# Fitting a helical minibinder to a NifU family protein

Exposed hydrophobic side chains, interspersed with charges and stretches of open backbone, pose an awkward problem: a binder must cover the greasy parts while leaving the polar groups a partner or access to water. That is the task on this NifU family protein from Clostridia. All structures here are predictions, and changes in binding are a model's estimates rather than measurements.

The target sequence: MNKIQQVVSDRIRPALQGHGGDMTITSFSNGILKFKFTGMCSNCPSAWITTEELVKNEILSNVPEVKDVQMEFAVSDELIDMAKKLLNHET

The starting design: SIPATFRAYKMAAKILAMIIRNMPKEDQEKVHDLQVESDALFLRADSMMKKGESDKDIIRVLKRWRRVLMRIANKLTELLAEQRKKKAAANN

Computed backbone of the complex, before any changes:
């Protein structure tokens, strides 16, 4: 856990804060680290995808004990509707 | 345009995949076959575009992919509504 928080503090949080974001670790169990993305763009699915990839890459590269990293968020109709709008764009 | 449509559907697929991972495993299983089909259509469209296949053929694959992705989205809406109904019943 201390190594994980050091990687977050040293490598991840500065990158997120440059874009108005932050993260909070919610659990680490059975090799799976879970976290929440917070801040200005915390409801932007494209930012969620990019943030999860960033956090996962940094943690897996620096903390061998971690097998996977997953972002937690509440599923909502609003998120599903965002995907539906993309599907109605062009043919 | 074909590239813009491909990018839009790719983003929709990524959003839907994130949603699915955050749902109960039993609900994930209900959309698994559709996800497999979506992944195959993504690879097929990507390959056809790189090989320079005809626009008509690529558009046909993209329209199939859109239908599969919309089926996923509609199923997720249904599953989310069912979870709210179960939660409301449990609170009575």

The 92-residue binder meets the target with helices 1 and 3. Each step applies a pair of mutations to the best design so far. Residues belong to the binder unless identified as the target's.

## 1. What does extra bulk on helix 1 do?

With A12I and N22F, the design is expected to be a weaker binder. Ile12 loses alanine's contact with the target's Ala83. Phe22 packs against the target's Met71 and Phe73 but cannot make asparagine's hydrogen bond to the Phe73 backbone. Either loss could be responsible, and neither mutation is kept.

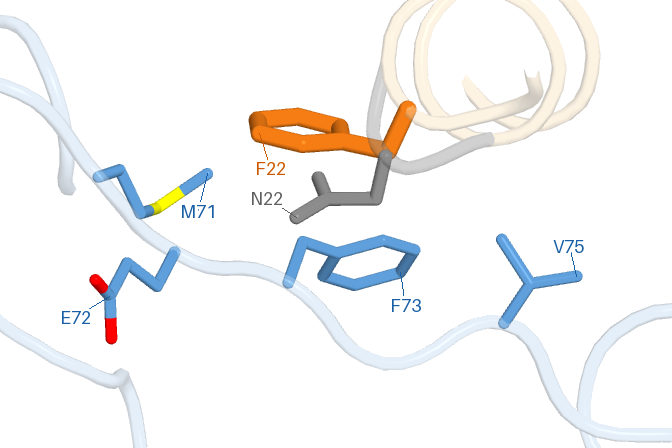
N22F beside the target's Met71, Phe73 and Val75, with the old side chain gray, the new one orange and target residues blue. The close-ups each come from a single predicted structure, whose polar contacts are dashed; a bond that most other predictions lack is treated as absent in the text.

## 2. How much does the Thr5 hydroxyl matter?

T5V and K63N leave predicted binding about the same, and are not adopted. Valine gives up the hydrogen bond to the backbone of the target's Glu90 and rests against its His89 instead, suggesting that this bond is dispensable. Position 63, on helix 3, has no lasting contact either way.

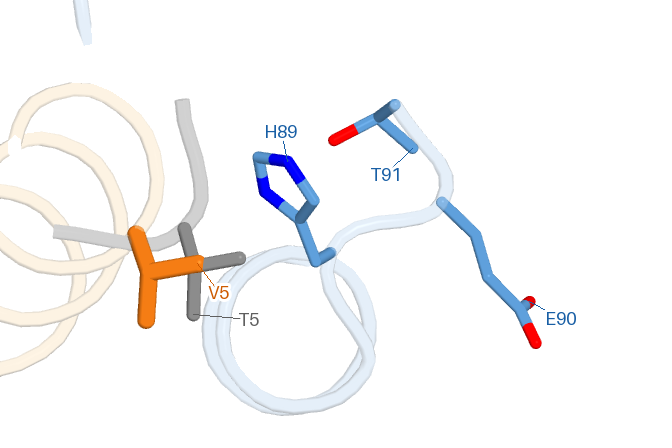
T5V near the target's His89, Glu90 and Thr91.

## 3. Can other hydrophobic residues serve at 9 and 18?

Y9M with M18I is less likely to bind, by the model, so the starting design stays. On helix 1, Met9 only grazes the target's Leu87, which tyrosine covered. The shorter, branched Ile18 keeps the target's Ile49 and Phe73 but misses its Trp48. Thinner packing at both sites is a plausible cause.

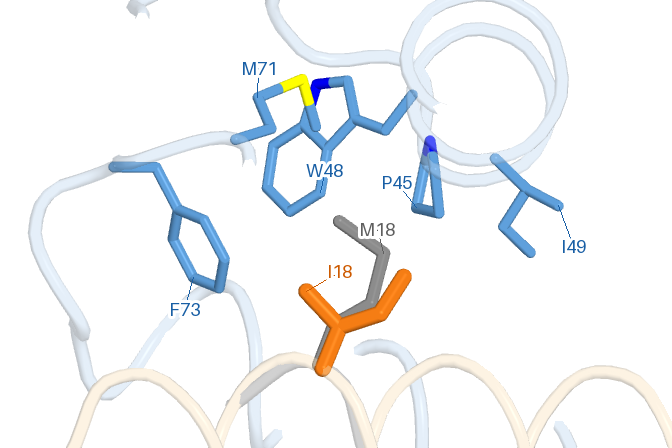
M18I among the target's Trp48, Ile49 and Phe73.

## 4. What comes of a ring at 8 and a lysine at 84?

Expected binding is essentially unchanged by A8F and R84K, and both are set aside. Phe8 reaches from helix 1 to the target's Leu86 and His89, while Lys84 on helix 3 preserves arginine's salt bridge to the target's Asp77. Thr5 loses its backbone hydrogen bond, which may offset the added packing.

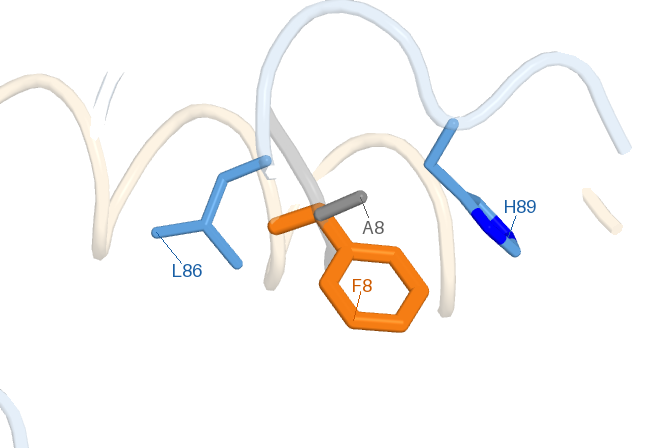
A8F next to the target's Leu86 and His89.

## 5. How does a more polar interface fare?

M18N and N74D give what is expected to be a weaker binder, and are dropped. On helix 3, Asp74 turns a hydrogen bond with the target's Lys84 into a salt bridge. Asn18 hydrogen-bonds to the target's Glu52 but leaves its Trp48 and Ile49, and Arg21 loses its salt bridge to Glu52. The new polar contacts apparently do not repay those losses.

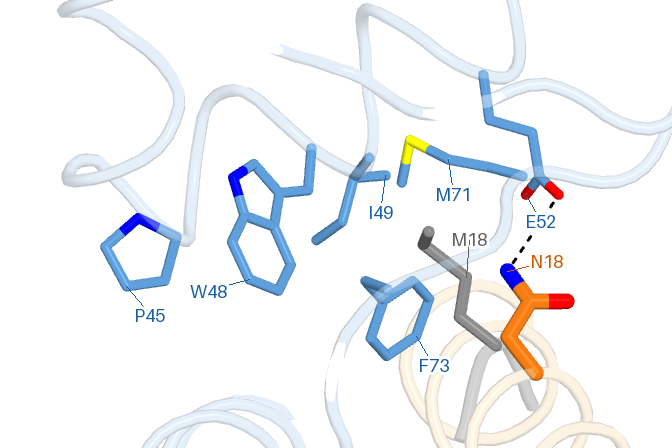
M18N with the target's Trp48, Ile49, Glu52 and Phe73.

## 6. What if positions 19 and 21 trade character?

By the model, I19Q with R21F is less likely to bind, and the pair is discarded. No reliable pose emerges, so only the old helix 1 contacts offer clues. Ile19 sat against the target's Val75, Leu79 and Ile80, an unpromising place for an amide, and phenylalanine cannot replace Arg21's salt bridge.

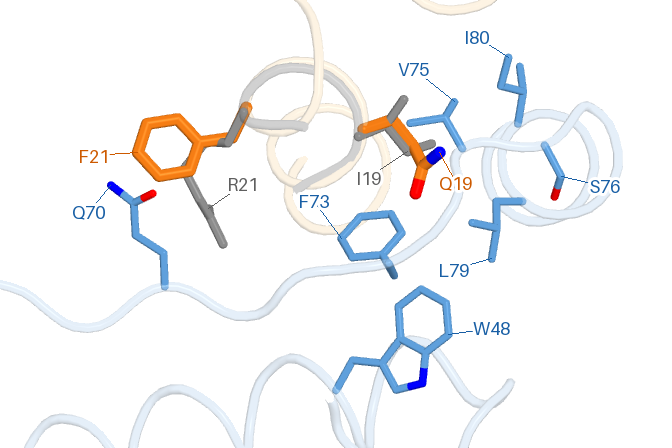
I19Q and R21F laid onto the earlier design's pose, near the target's Phe73, Val75, Leu79 and Ile80.

## 7. Does helix 3 need Lys63 and Arg66?

The model sees little difference with K63G and R66K, so the starting design remains. Position 63 again makes no stable contact. Lys66 still lies against the target's Leu87 but lacks arginine's hydrogen bonds to that residue's backbone and to the target's Asn88. Those bonds seem to contribute little.

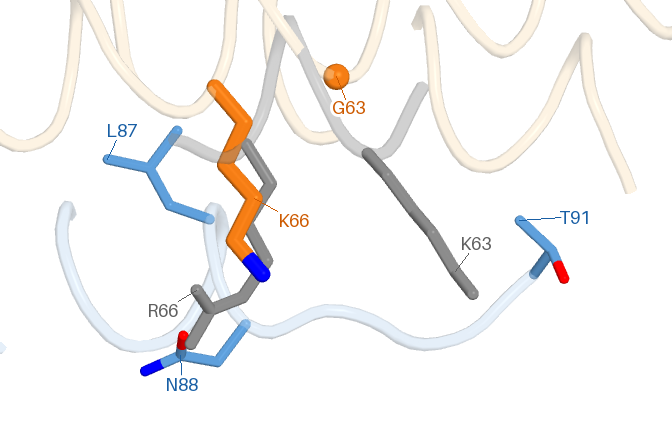
R66K and K63G with the target's Leu87, Asn88 and Thr91.

## 8. Is there room for tyrosines at 21 and 69?

R21Y and L69Y make the design far less likely to bind, by the model, and are rejected. The predicted pose is too uncertain to read. Tyr21 removes the charge that paired with the target's Glu52, and Tyr69 on helix 3 might crowd the target's Leu87, where leucine used to fit.

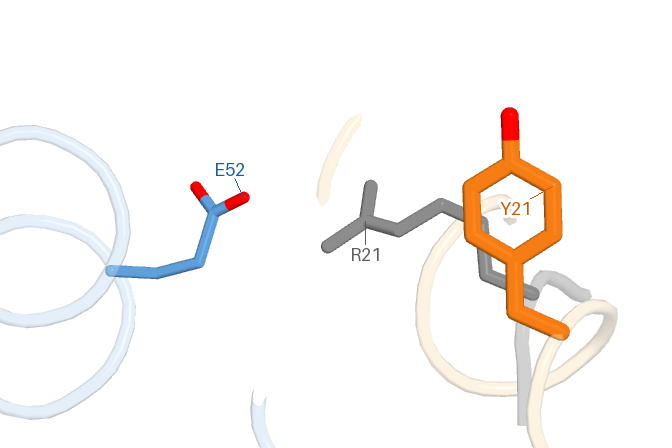
R21Y and the target's Glu52.

## 9. What do an isomer at 15 and an acid at 77 change?

With I15L and T77E, the design is expected to be a stronger binder and becomes the best design so far. Leu15 on helix 1 branches farther from the backbone, keeping the target's Pro45 and Ala83 and adding its Met82. Glu77 on helix 3 replaces a hydrogen bond to the target's Lys84 with a salt bridge and packs on its Ile80, though its Asp81 brings a like charge close. Either mutation could supply the gain.

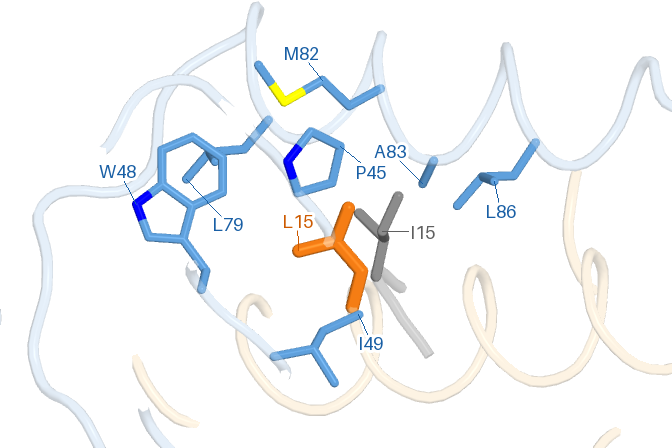
I15L among the target's Pro45, Met82 and Ala83.

## 10. How do rings suit positions 18 and 59?

A much weaker binder is expected from M18Y and I59H, so neither stays. Tyr18 holds the target's Met71 and Phe73 but loses its Trp48, Ile49 and Glu52. His59 on helix 3 touches the target's Thr91, as isoleucine did. The visible damage is mostly around 18, where a rigid ring may be unable to follow methionine's path.

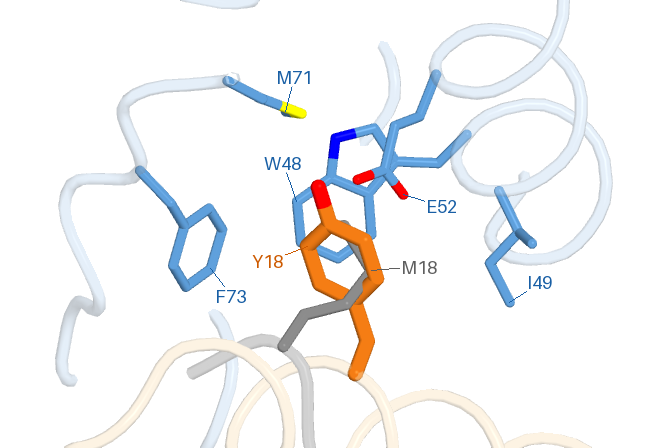
M18Y with the target's Trp48, Ile49, Glu52, Met71 and Phe73.

## 11. Can smaller side chains serve at 5 and 15?

T5S with L15T is less likely to bind, by the model, and is not kept. Ser5 reproduces threonine's contacts. Thr15 touches the target's Leu79 and Ala83 but loses its Pro45 and Met82, which points to a small, polar residue filling this hydrophobic space poorly.

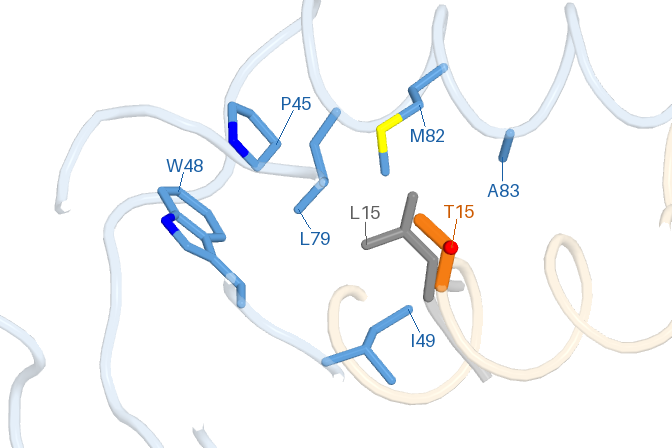
L15T near the target's Pro45, Leu79, Met82 and Ala83.

## 12. What happens with larger residues where helix 1 ends?

N22Q and M23F yield what is expected to be a stronger binder, now the best design so far. Gln22 retains hydrogen bonds to the backbone of the target's Met71 and Phe73, and its longer chain also reaches the target's Val75. In the following loop, Phe23 settles against Val75, which methionine only brushed. Together they seem to add cover without sacrificing polar partners.

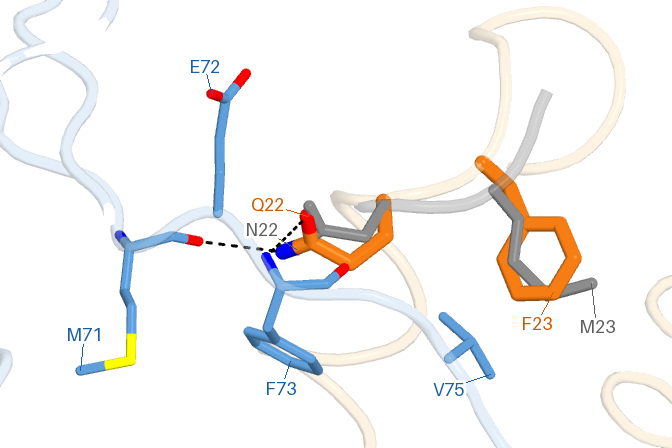
N22Q and M23F beside the target's Met71, Phe73 and Val75.

## 13. Does reversing charges away from the interface matter?

After R44E and R64E, the design is about as likely to bind, by the model, and both are left out. Neither position, on helices 2 and 3 respectively, engages the target consistently before or after, which probably explains the indifference.

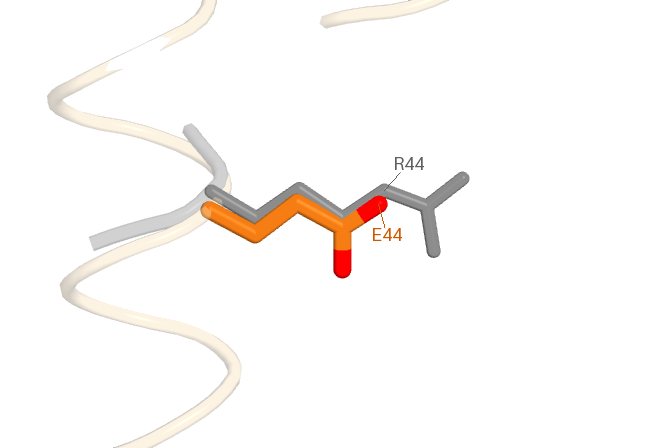
R44E, with no target residue close enough to draw.

## 14. What about leucine at 22 and aspartate at 59?

Q22L and I59D are expected to make a far weaker binder, and are dropped. Leu22 still packs on the target's Phe73 and Val75 but cannot hydrogen-bond to the backbone, echoing Phe22 in step 1. Asp59 exchanges packing on the target's Thr91 for a hydrogen bond. Position 59 also changed in step 10, so it remains a suspect too.

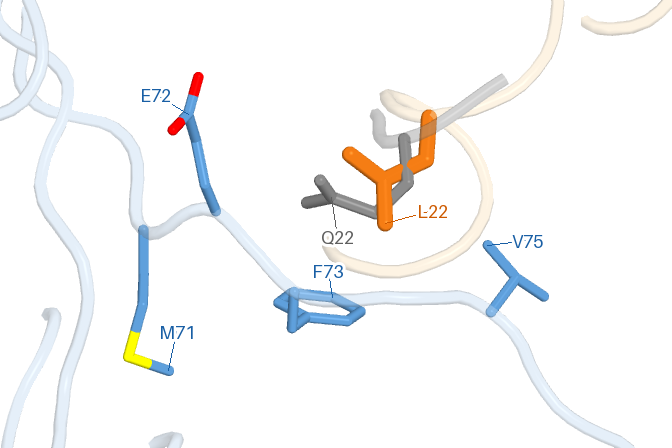
Q22L against the target's Met71, Phe73 and Val75.

## 15. How do phenylalanine at 18 and an amide at 80 fit?

The model finds M18F with L80N much less likely to bind, and the pair is discarded. Like tyrosine, Phe18 misses the target's Trp48 and Ile49, and Lys14 loses its salt bridge to the target's Glu53. Asn80 on helix 3 hydrogen-bonds to the target's Asp77 but gives up packing there and on its Ser76. Lost cover could matter at either position.

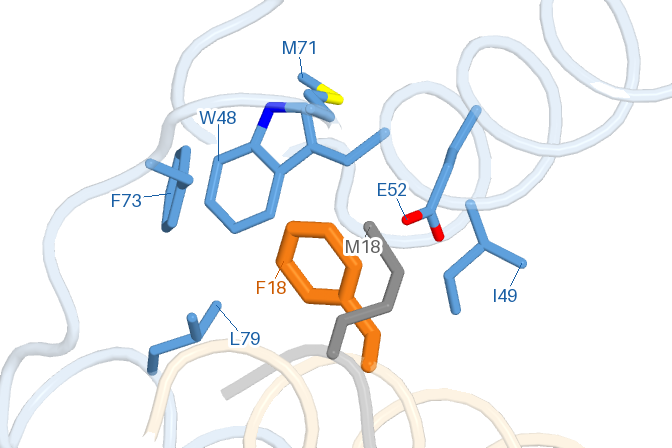
M18F among the target's Trp48, Ile49, Met71 and Phe73.

## 16. Are the charges at 66 and 77 needed?

R66F and E77N leave expected binding roughly level, and are not adopted. Phe66 takes over arginine's packing on the target's Leu87. Asn77 hydrogen-bonds to the target's Asp77 and Lys84, shedding both the salt bridge and the like charge near its Asp81. Those changes may cancel.

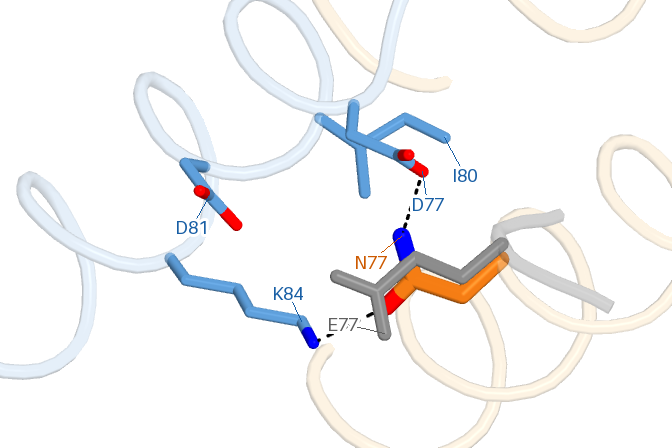
E77N with the target's Asp77, Ile80, Asp81 and Lys84.

## 17. What do acids do at 1 and 21?

With S1D and R21E, a much weaker binder is expected, so neither is retained. The N-terminal residue scarcely meets the target in either form. Glu21, however, faces the target's Glu52 with a like charge where arginine formed a salt bridge, making repulsion the likely explanation.

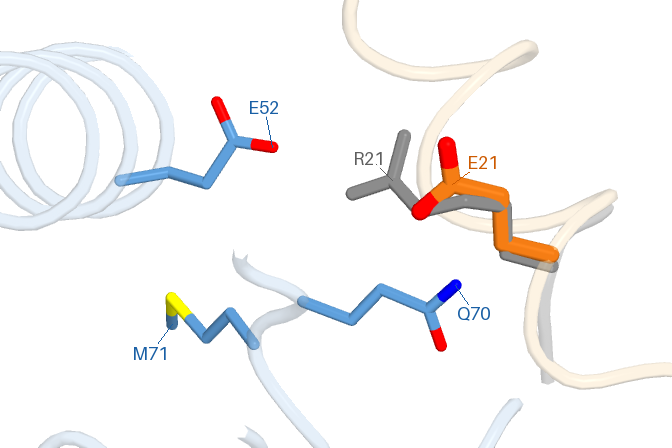
R21E near the target's Glu52, Gln70 and Met71.

## 18. What if isoleucine returns to 15 and tyrosine enters at 80?

L15I with L80Y is less likely to bind, by the model, and both are dropped. Ile15 touches the target's Pro45 and Leu79 but loses its Met82. Tyr80 keeps leucine's contacts and adds a hydrogen bond to the backbone of the target's Val75. The contacts give no clear cause, though a preference for Leu15 would agree with steps 9 and 11.

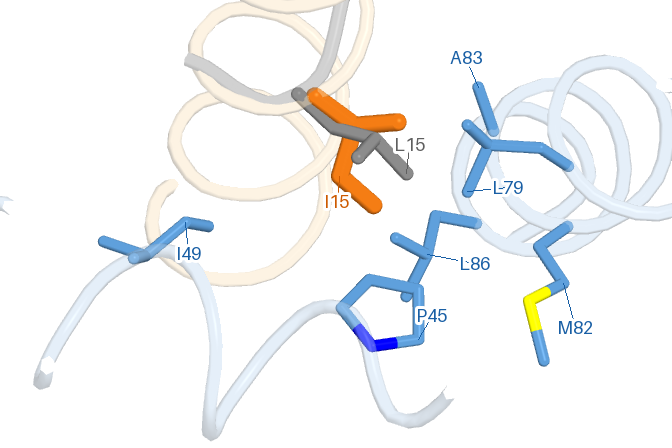
L15I among the target's Pro45, Leu79, Met82 and Ala83.

## 19. How does helix 1 take rings at 5 and 14?

T5H and K14Y are expected to give a weaker binder, and are not kept. His5 replaces threonine's hydrogen bonds along the target's tail with a bond to the backbone of the target's His89. Tyr14 stays on the target's Ile49 but trades the salt bridge to its Glu53 for a hydrogen bond to its Glu52. Since step 2 tolerated valine at 5, the lost charge pair is a reasonable suspect.

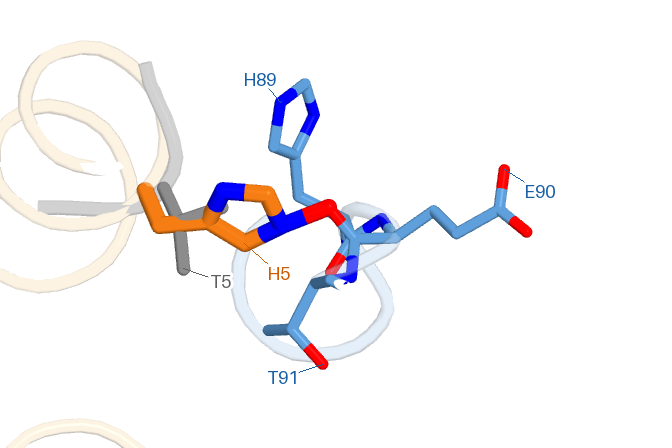
T5H beside the target's His89, Glu90 and Thr91.

## What does this target want?

The best design overall comes from step 12 and carries I15L, N22Q, M23F and T77E. It has a confidently predicted interface and is far more likely to bind than the start, by the model.

Its sequence: SIPATFRAYKMAAKLLAMIIRQFPKEDQEKVHDLQVESDALFLRADSMMKKGESDKDIIRVLKRWRRVLMRIANKLEELLAEQRKKKAAANN

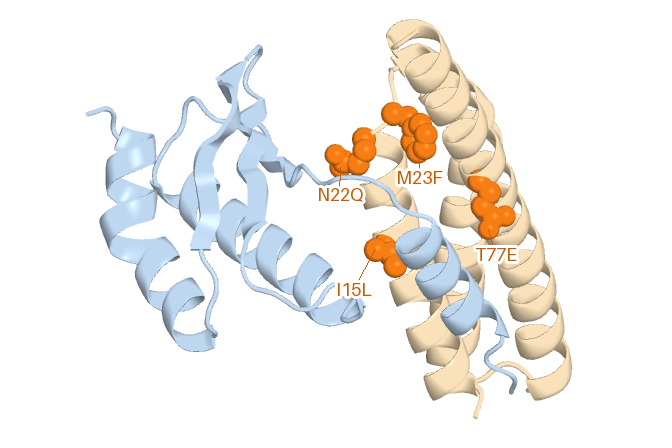
The final complex, with the target pale blue, the binder pale orange and side chains that differ from the start as orange spheres.

Because mutations came in pairs, individual preferences are inferences. The predictions favor a flexible or aliphatic hydrophobic face on helix 1: Leu15 against the target's Met82 and Ala83, Ile19 against its Val75, Leu79 and Ile80, and Met18 spanning its Trp48, Ile49 and Phe73. Every replacement tried at 18 loses Trp48. Tyr9 and Leu69 cover the target's Leu87, while Phe23 and Leu80 cover its Val75.

Around this core, the predictions favor matched polar groups: Arg21 for the target's Glu52, Lys14 for its Glu53, an amide at 22 for its backbone, glutamate or asparagine at 77 for its Lys84, and a positive charge at 84 for its Asp77. Positions 44, 63, 64 and 66 look tolerant. They weigh against rings or shorter side chains at 18, polar residues at 15 and 19, purely hydrophobic ones at 22, replacing Ile59, and removing the positive charge at 21.